Antibody Fv design against a Ligilactobacillus bacteriocin immunity protein

Target sequence: MTEEQEKLLDISIELGELANQADLYADLLDAYIMDLRRGEPTAQAYLIKLLPKLRDALSSHSKDLYKLSDTVCPED

Starting heavy (HC) and light (LC) chains, each numbered sequentially: VH: QVQLVQSGAEVKKPGASVKVSCKASGYTFTSYIIHWVRQAPGQGLEWMGWIDPEDDIINYAQKFQGRVTMTRDTSISTAYMELSRLRSDDTAVYYCARAGGGELMPPGHWLDYWGQGTLVTVSS VL: DIQMTQSPSSLSASVGDRVTITCRASQSVSSFLNWYQQKPGKAPKLLIYAASKLQSGVPSRFSGSGSGTDFTLTISSLQPEDFATYYCQQSYGLSSTFGQGTKVEIK

Predicted complex (target, then binder):
């Protein structure tokens, strides 16, 4: 396997991991939204607590995507 | 080394209350949710609820709402579960357990470390 | 509440056998399904989290699969130390539910 093929494989693996992570965040949000709709007593307070953590996770996710973009096309 | 050490066995009469302690070590206590789970003799596991030690956000299982109180003391890294108006069918081993997922992601509520359990016997 | 039904309730198997335990949720729990092993007189021990992820220190003969409502725990080659009761747990959202347990006995 060429050096270029190994680089593209590594990028593909990292993109897959980022996609799985995004799916997990969406599934967690869906679960908490459903708890809120059902009127679970702590759902609102707990979701508000999670929002800064989700913001930070999304920010980190964005940085990882920019790093991968730079790896594919460094001049951008 | 993550460790959860619980208070010793208790014998109570019907109508009394019991308070079980769970002392955490080997990790940042306020960063992980603590669950309480009980197991009656010869029976399965029954979820009772959880507490977030960071800010006292609590979620009780519906079955125990009104009888259970979960608290914590962050200065000694200890969680507490108090069950009031005890009945004979509250006889069980009571466990505390730590929710995984940690500081770097939203909590997933799998229980990665468990206390040794506390037998509470309710008898006349 | 989301109900969890394990199957079978008990089984007997020999050392070296492949053992499969199933867990069914009454509604989708996505991948938020966890598996525990409990030996008599001991606290439960986490084996598998998030349907298929192996907890650190758990032997690779344990594996989990499934998503949504149907989940499976597999022990590829049963060992004498695997005599225990196994529980599934849904952890979807704020509330949690355990299955009723599956007792695995060594013949």
């Amino acid at each position: 396997m060429t050096e270029e093929q190994e680089k593209l494989l590594d990028i593909s693996i990292e993109l897959g991991e980022l996609a799985n992570q995004a799916d997990l965040y969406a599934d967690l949000l869906d679960a908490y939204i459903m708890d809120l709709r059902r009127g679970e007593p702590t759902a609102q307070a707990y979701l508000i607590k999670l929002l800064p953590k989700l913001r930070d996770a999304l920010s980190s996710h964005s940085k990882d995507l920019y790093k991968l973009s730079d790896t594919v096309c460094p001049e951008d | 080394q993550v460790q959860l050490v619980q208070s010793g066995a208790e014998v109570k009469k019907p109508g009394a209350s019991v308070k079980v302690s769970c002392k955490a070590s080997g990790y940042t206590f306020t960063s992980y949710i603590i669950h309480w789970v009980r197991q009656a003799p010869g029976q399965g596991l029954e979820w009772m609820g959880w507490i977030d030690p960071e800010d006292d956000i609590i979620n009780y299982a519906q079955k125990f709402q009104g009888r259970v109180t979960m608290t914590r003391d962050t200065s000694i890294s200890t969680a507490y579960m108090e069950l009031s108006r005890l009945r004979s069918d509250d006889t069980a081993v009571y466990y505390c357990a730590r929710a995984g997922g940690g500081e770097l992601m939203p909590p997933g509520h799998w229980l990665d470390y468990w206390g040794q359990g506390t037998l509470v016997t309710v008898s006349s | 509440d989301i109900q969890m039904t394990q199957s079978p309730s008990s089984l007997s198997a020999s050392v070296g056998d492949r053992v499969t335990i199933t867990c069914r949720a009454s509604q989708s729990v996505s991948s938020f399904l966890n598996w525990y092993q409990q030996k008599p007189g001991k606290a439960p021990k986490l084996l598998i989290y998030a349907a298929s992820k192996l907890q650190s220190g758990v032997p690779s003969r344990f594996s989990g699969s499934g998503s949504g409502t149907d989940f499976t725990l597999t022990i590829s080659s049963l060992q004498p130390e695997d005599f225990a009761t196994y529980y599934c747990q849904q952890s979807y959202g704020l509330s949690s539910t355990f299955g009723q347990g599956t007792k695995v006995e060594i013949k």

All structures and outcomes here are computed, and none has been measured.

1. Problem: What follows from changing LC serine 95 to tyrosine, in CDR-L3? Solution: Predicted binding is about the same, and the starting design remains the current lead. Serine only grazes target Glu40, whereas tyrosine lies against it and forms a hydrogen bond. LC Tyr92 also reaches target Met34. The added contacts bring no clear benefit, perhaps because a bond to a loop glutamate competes with water.

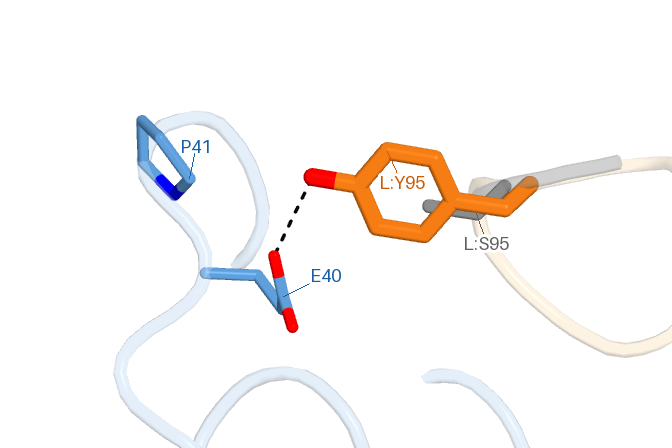
LC serine 95 to tyrosine near target Glu40 and Pro41, with the old side chain gray, the new one orange and target residues blue. These views use one predicted model apiece and draw its polar contacts as dashes; the text goes by what most predictions agree on, which may be fewer bonds.

2. Problem: How does LC tyrosine 92 to isoleucine, also in CDR-L3, compare? Solution: The candidate is level in the prediction and is not kept. Isoleucine preserves the contact with target Ala31 but cannot hydrogen bond to Asp30, which suggests that this bond is dispensable.

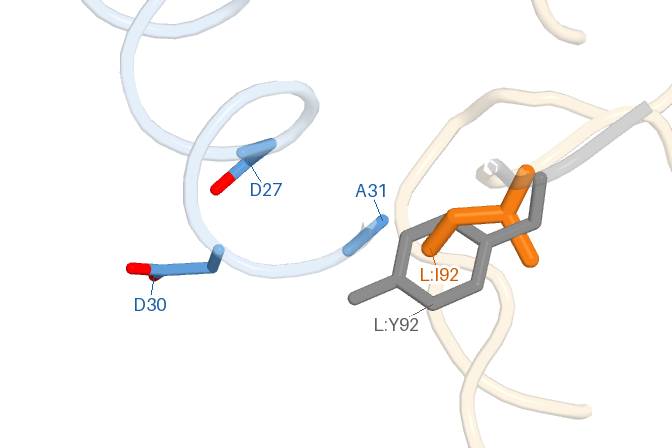
LC tyrosine 92 to isoleucine beside target Asp27, Asp30 and Ala31.

3. Problem: What is the joint effect of HC glycine 108 to glutamine (CDR-H3), LC serine 30 to histidine (CDR-L1) and LC leucine 94 to isoleucine (CDR-L3)? Solution: Predicted affinity is higher, and this becomes the current lead. HC Gln108 meets target Leu24, where glycine had no lasting contact. LC His30 keeps serine's hydrogen bond to target Asp27 and adds one to Asp30. LC Ile94 retains leucine's contacts with target Tyr32, Asp35, Ala43 and Tyr46, including the backbone bond to Asp35, and extends to Glu40 and Thr42. Broader coverage plausibly helps, but no single replacement can take the credit.

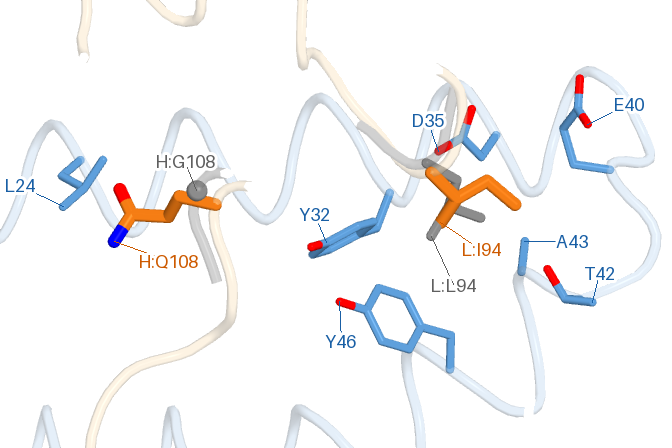
LC leucine 94 to isoleucine and HC glycine 108 to glutamine, with target Leu24, Tyr32, Asp35 and Tyr46.

4. Problem: What happens with HC isoleucine 57 to leucine and isoleucine 58 to arginine, both in CDR-H2, plus LC glycine 93 to proline in CDR-L3? Solution: The predicted loss is large, so the current lead stands. There, HC Ile57 rests against target Tyr46 and Lys49, while HC Ile58 and LC Gly93 only skim the target. The candidate has no reliable placement, so contacts cannot explain the result. Proline might distort CDR-L3, but its effect is not isolated.

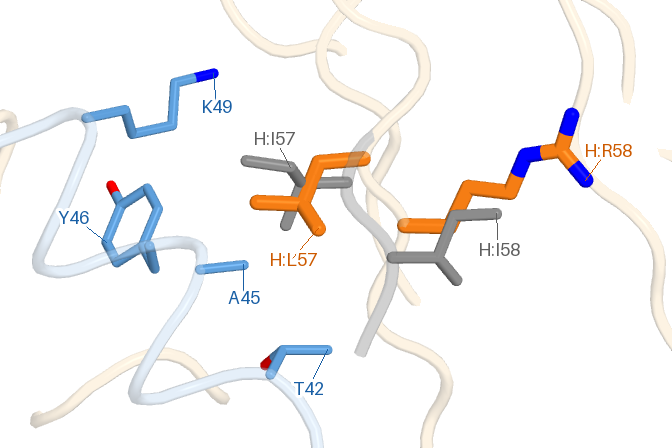
HC isoleucine 57 to leucine and isoleucine 58 to arginine, with target Thr42, Ala45, Tyr46 and Lys49.

5. Problem: Does pairing LC histidine 30 to arginine with LC tyrosine 92 to phenylalanine make a difference? Solution: Predicted affinity is essentially unchanged, and neither replacement is kept. Arginine exchanges histidine's hydrogen bonds for salt bridges to target Asp27 and Asp30. Phenylalanine loses the hydroxyl bond to Asp30 but still covers Ala31 and Met34. This acidic patch seems to accept either a neutral donor or a positive charge.

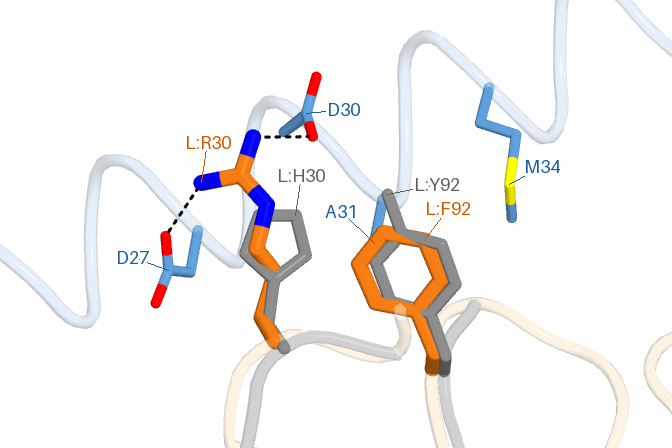
LC histidine 30 to arginine and tyrosine 92 to phenylalanine, with target Asp27, Asp30, Ala31 and Met34.

6. Problem: How does HC isoleucine 58 to asparagine fare alongside HC proline 107 to methionine, in CDR-H3? Solution: The pair comes out behind in the prediction and is dropped. HC position 58 only brushes target Thr42 either way. Methionine keeps proline's contact with target Leu50 and adds Tyr46, but HC Pro106 leaves target Leu28 and LC Ile94 leaves Tyr46. Proline's rigidity may help position its neighbours, although either replacement could be responsible.

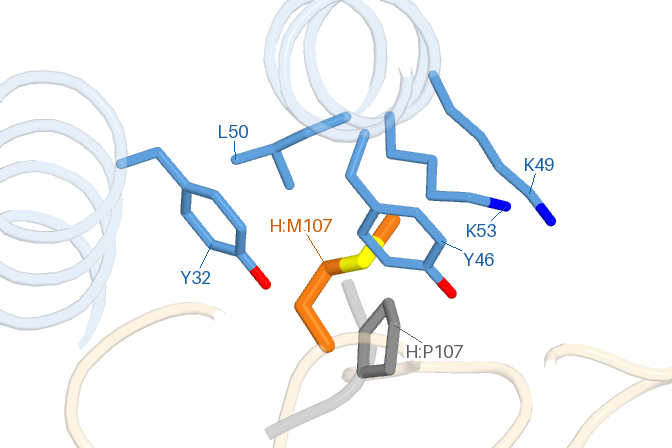
HC proline 107 to methionine among target Tyr32, Tyr46, Lys49, Leu50 and Lys53.

7. Problem: What does LC isoleucine 94 to phenylalanine do? Solution: It is predicted to destabilize the complex, so isoleucine stays. The ring still meets target Tyr32, Asp35, Ala43 and Tyr46, but the backbone hydrogen bond to Asp35 disappears, as do contacts with Glu40 and Thr42. HC Ile33 also loses target Tyr46. The ring is probably too bulky to let the loop sit close.

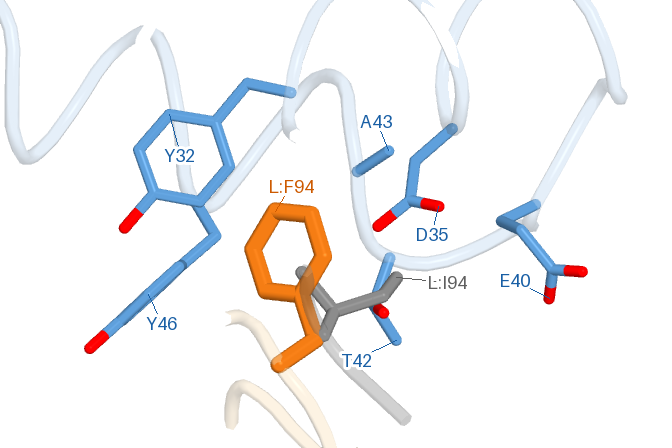
LC isoleucine 94 to phenylalanine, with target Tyr32, Asp35, Glu40, Thr42, Ala43 and Tyr46.

8. Problem: What results from HC aspartate 52 to glutamate (CDR-H2) with LC phenylalanine 32 to tryptophan (CDR-L1)? Solution: Predicted binding is weaker, and the current lead is retained. Glutamate keeps the salt bridge to target Lys49 and presses against that residue, while HC Asp55 loses its close packing there. Tryptophan covers target Leu24, Asp27 and Leu28, just as phenylalanine does. Either larger side chain could cause crowding, but the contacts offer little explanation.

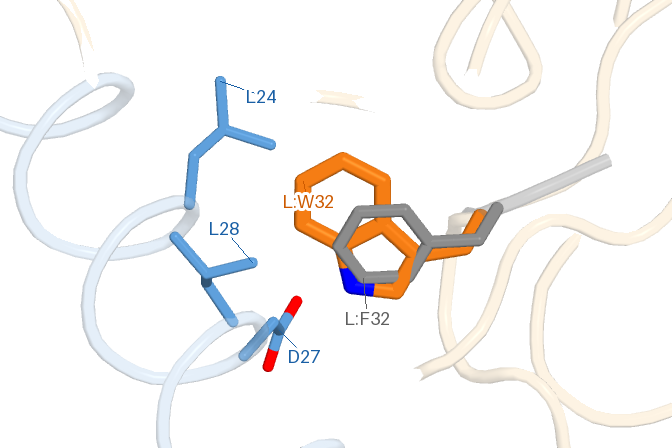
LC phenylalanine 32 to tryptophan beside target Leu24, Asp27 and Leu28.

9. Problem: How do LC phenylalanine 32 to proline, glycine 93 to tyrosine and isoleucine 94 to leucine perform together? Solution: The candidate falls far behind in the prediction and is discarded. Its position on the target is too uncertain for contacts to be read. Leucine already occupied LC position 94 at the start, so likelier causes are removing the ring that covers target Leu24 and Leu28, or adding bulk near Ala31 and Asp35.

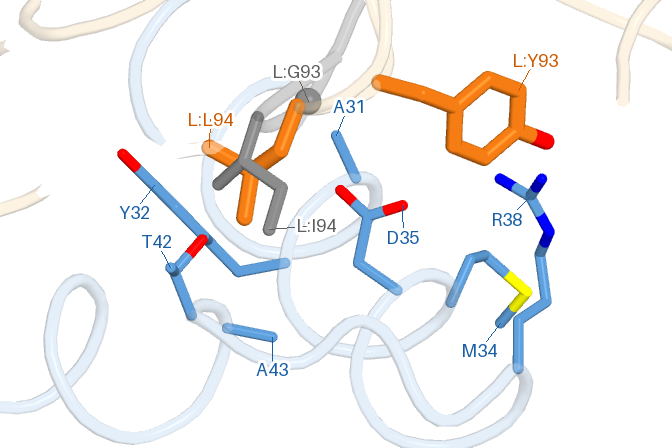
LC glycine 93 to tyrosine and isoleucine 94 to leucine, with target Ala31, Tyr32, Met34, Asp35 and Arg38.

10. Problem: What about HC isoleucine 58 to serine, LC tyrosine 92 to leucine and LC isoleucine 94 to lysine? Solution: Predicted affinity is much lower, leaving the current lead in place. No dependable binding arrangement emerges. LC position 92 tolerated isoleucine earlier and HC Ile58 hardly reaches the target, so one suspect is the charge of LC Lys94, placed where isoleucine nestles against target Tyr32, Ala43 and Tyr46.

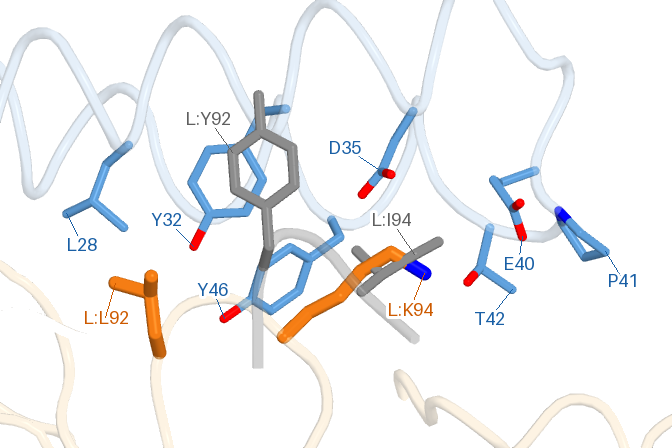
LC tyrosine 92 to leucine and isoleucine 94 to lysine, with target Leu28, Tyr32, Asp35 and Tyr46.

11. Problem: Where do HC aspartate 55 to valine and HC isoleucine 57 to leucine, both in CDR-H2, leave the design? Solution: There is no clear predicted gain or loss, and neither is adopted. Valine gives up a salt bridge to target Lys49, while HC Asp52 makes closer contact with that lysine. Leucine leaves Lys49, keeps target Tyr46 and adds Thr42 and Ala45. The remaining acidic residues may suffice, or the replacements may offset each other.

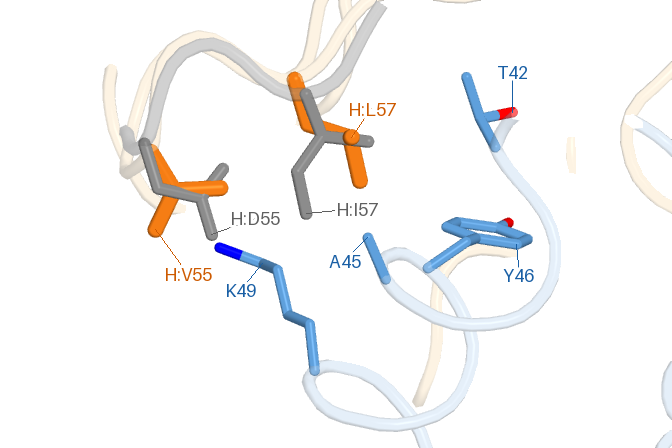
HC aspartate 55 to valine and isoleucine 57 to leucine, with target Thr42, Ala45, Tyr46 and Lys49.

12. Problem: What is the effect of HC methionine 105 to glycine, in CDR-H3? Solution: It is predicted to stabilize the complex, and the candidate becomes the current lead. Methionine's contact with target Tyr25 goes, and glycine only grazes Lys53, but neighbouring HC Pro106 now settles against that lysine. Less bulk or a freer backbone probably lets the loop fit better, so a replacement can help without making a substantial contact itself.

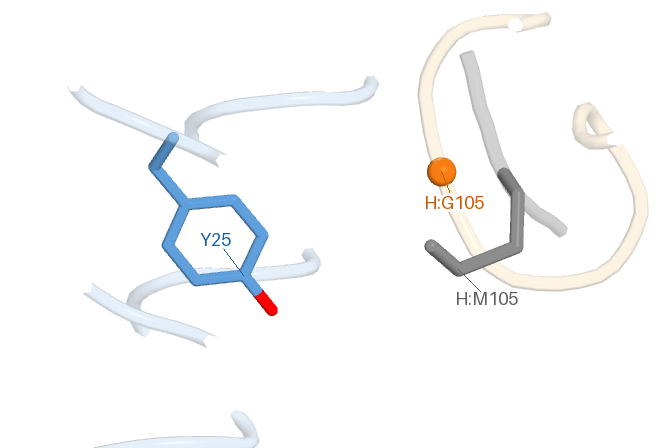
HC methionine 105 to glycine near target Tyr25.

13. Problem: How does LC histidine 30 to arginine fare with LC phenylalanine 32 to asparagine? Solution: Predicted binding is far weaker, and both are rejected. Arginine again forms salt bridges to target Asp27 and Asp30, but asparagine abandons Leu24 and Leu28. HC Gln108 loses target Leu24, HC Pro106 trades Lys53 for Tyr25, and HC His109 loses its hydrogen bond to Tyr46, although HC Glu54 gains a salt bridge to Lys53. Since arginine was tolerated in candidate 5, the small polar asparagine facing the leucines is the likelier cause.

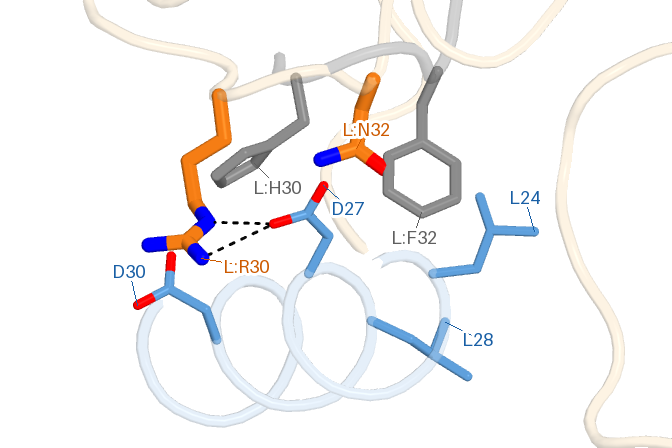
LC histidine 30 to arginine and phenylalanine 32 to asparagine, with target Leu24, Asp27, Leu28 and Asp30.

14. Problem: What does LC phenylalanine 32 to methionine do alone? Solution: Predicted affinity is lower, so phenylalanine stays. Methionine holds target Asp27 and Leu28 but misses Leu24, and a new salt bridge from HC Glu54 to target Lys53 does not compensate. Hydrophobicity alone seems insufficient here, where a flat ring can span both leucines.

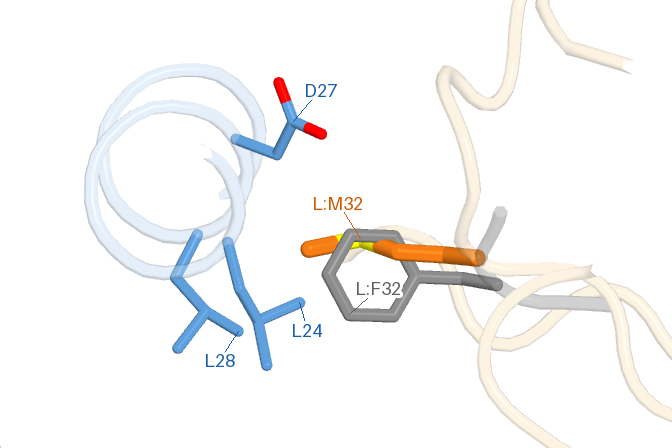
LC phenylalanine 32 to methionine beside target Leu24, Asp27 and Leu28.

15. Problem: What comes of HC tryptophan 50 to leucine (CDR-H2), HC proline 107 to leucine and LC histidine 30 to arginine? Solution: The result is a large predicted loss, and the current lead holds. The binder shifts on the target, and HC Leu50 lacks tryptophan's contact with target Tyr46. HC Leu107 adds target Leu28, Lys53 and a backbone bond to Tyr32, but HC Pro106 loses Leu28 and Leu54, and HC Gln108 loses Leu24. LC Arg30 engages only target Asp30. Removing the tryptophan, the proline or both may unseat the interface despite the new contacts.

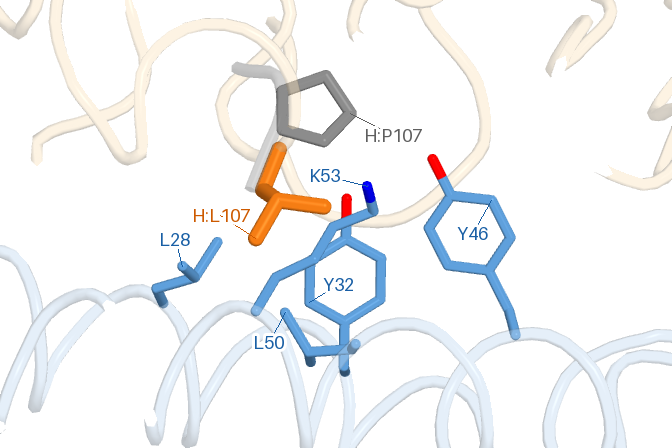
HC proline 107 to leucine among target Leu28, Tyr32, Tyr46, Leu50 and Lys53.

16. Problem: How does LC isoleucine 94 to threonine compare? Solution: It comes out behind in the prediction, and isoleucine is retained. Threonine keeps the backbone bond to target Asp35 and adds a side-chain hydrogen bond to it, but loses Glu40 and Ala43. Filling this site with a nonpolar side chain appears to matter more than the extra bond.

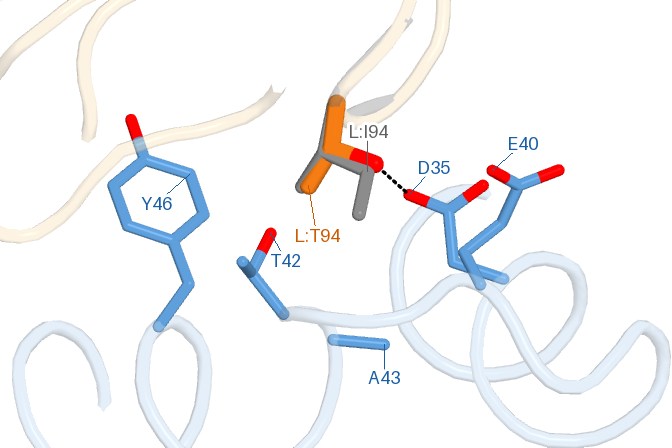
LC isoleucine 94 to threonine, with target Asp35, Glu40, Thr42, Ala43 and Tyr46.

17. Problem: What happens when HC isoleucine 57 to leucine accompanies LC glycine 93 to arginine? Solution: Predicted binding is stronger, and this becomes the current lead. Leucine keeps target Ala45 and exchanges Lys49 for Thr42 and Tyr46. Where glycine barely reached the target, arginine lies along Met34 and forms a salt bridge to Asp35. LC Tyr92 gains a hydrogen bond to the backbone of target Asp27, while LC His30 loses its bond to Asp30. Like charges also approach: LC Arg93 near target Arg38, and LC Asp1 near target Glu40. The new salt bridge plausibly helps, but neither replacement is tested alone.

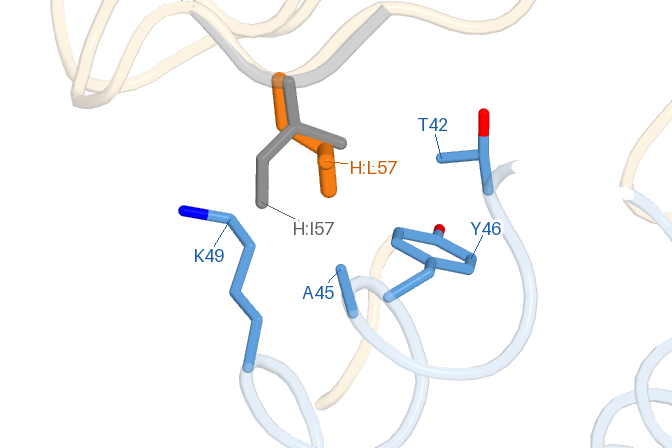
HC isoleucine 57 to leucine, with target Thr42, Ala45, Tyr46 and Lys49.

Candidate 17 is the best overall, far ahead of the start in the prediction, with moderate confidence in its modelled interface. It carries HC Leu57, Gly105 and Gln108, and LC His30, Arg93 and Ile94.

Final sequences: VH: QVQLVQSGAEVKKPGASVKVSCKASGYTFTSYIIHWVRQAPGQGLEWMGWIDPEDDLINYAQKFQGRVTMTRDTSISTAYMELSRLRSDDTAVYYCARAGGGELGPPQHWLDYWGQGTLVTVSS VL: DIQMTQSPSSLSASVGDRVTITCRASQSVHSFLNWYQQKPGKAPKLLIYAASKLQSGVPSRFSGSGSGTDFTLTISSLQPEDFATYYCQQSYRISSTFGQGTKVEIK

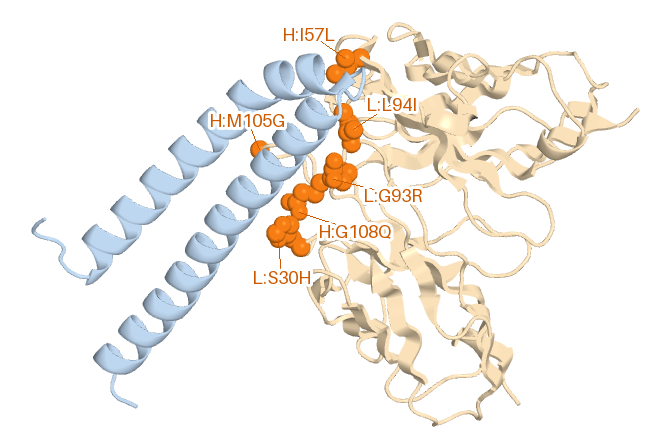
The final complex, with the target pale blue, the binder pale orange and side chains that differ from the start as orange spheres.

The predictions favor well-fitted nonpolar side chains on this largely helical surface. The clearest preferences are phenylalanine at LC 32, spanning target Leu24 and Leu28, and a medium-sized aliphatic residue at LC 94, beside target Tyr46 with its backbone bonded to Asp35. HC Trp50 and Leu57 also cover Tyr46. In CDR-H3, glycine is favored over methionine at HC 105, next to HC Pro106, which meets target Leu28, Leu50, Lys53 and Leu54.

Around these contacts, the favored design sets acidic HC residues 52, 54 and 55 against target Lys49, LC Arg93 against Asp35, and a polar donor at LC 30 near Asp27. HC Asp55 and the hydroxyl of LC Tyr92 appear expendable.

The predictions argue against giving up the ring at LC 32, or putting an aromatic or polar residue at LC 94. Replacing HC Trp50 or Pro107 and placing proline at LC 93 also look risky, though only on evidence from combined replacements. An added hydrogen bond or salt bridge is not expected to repay lost nonpolar fit.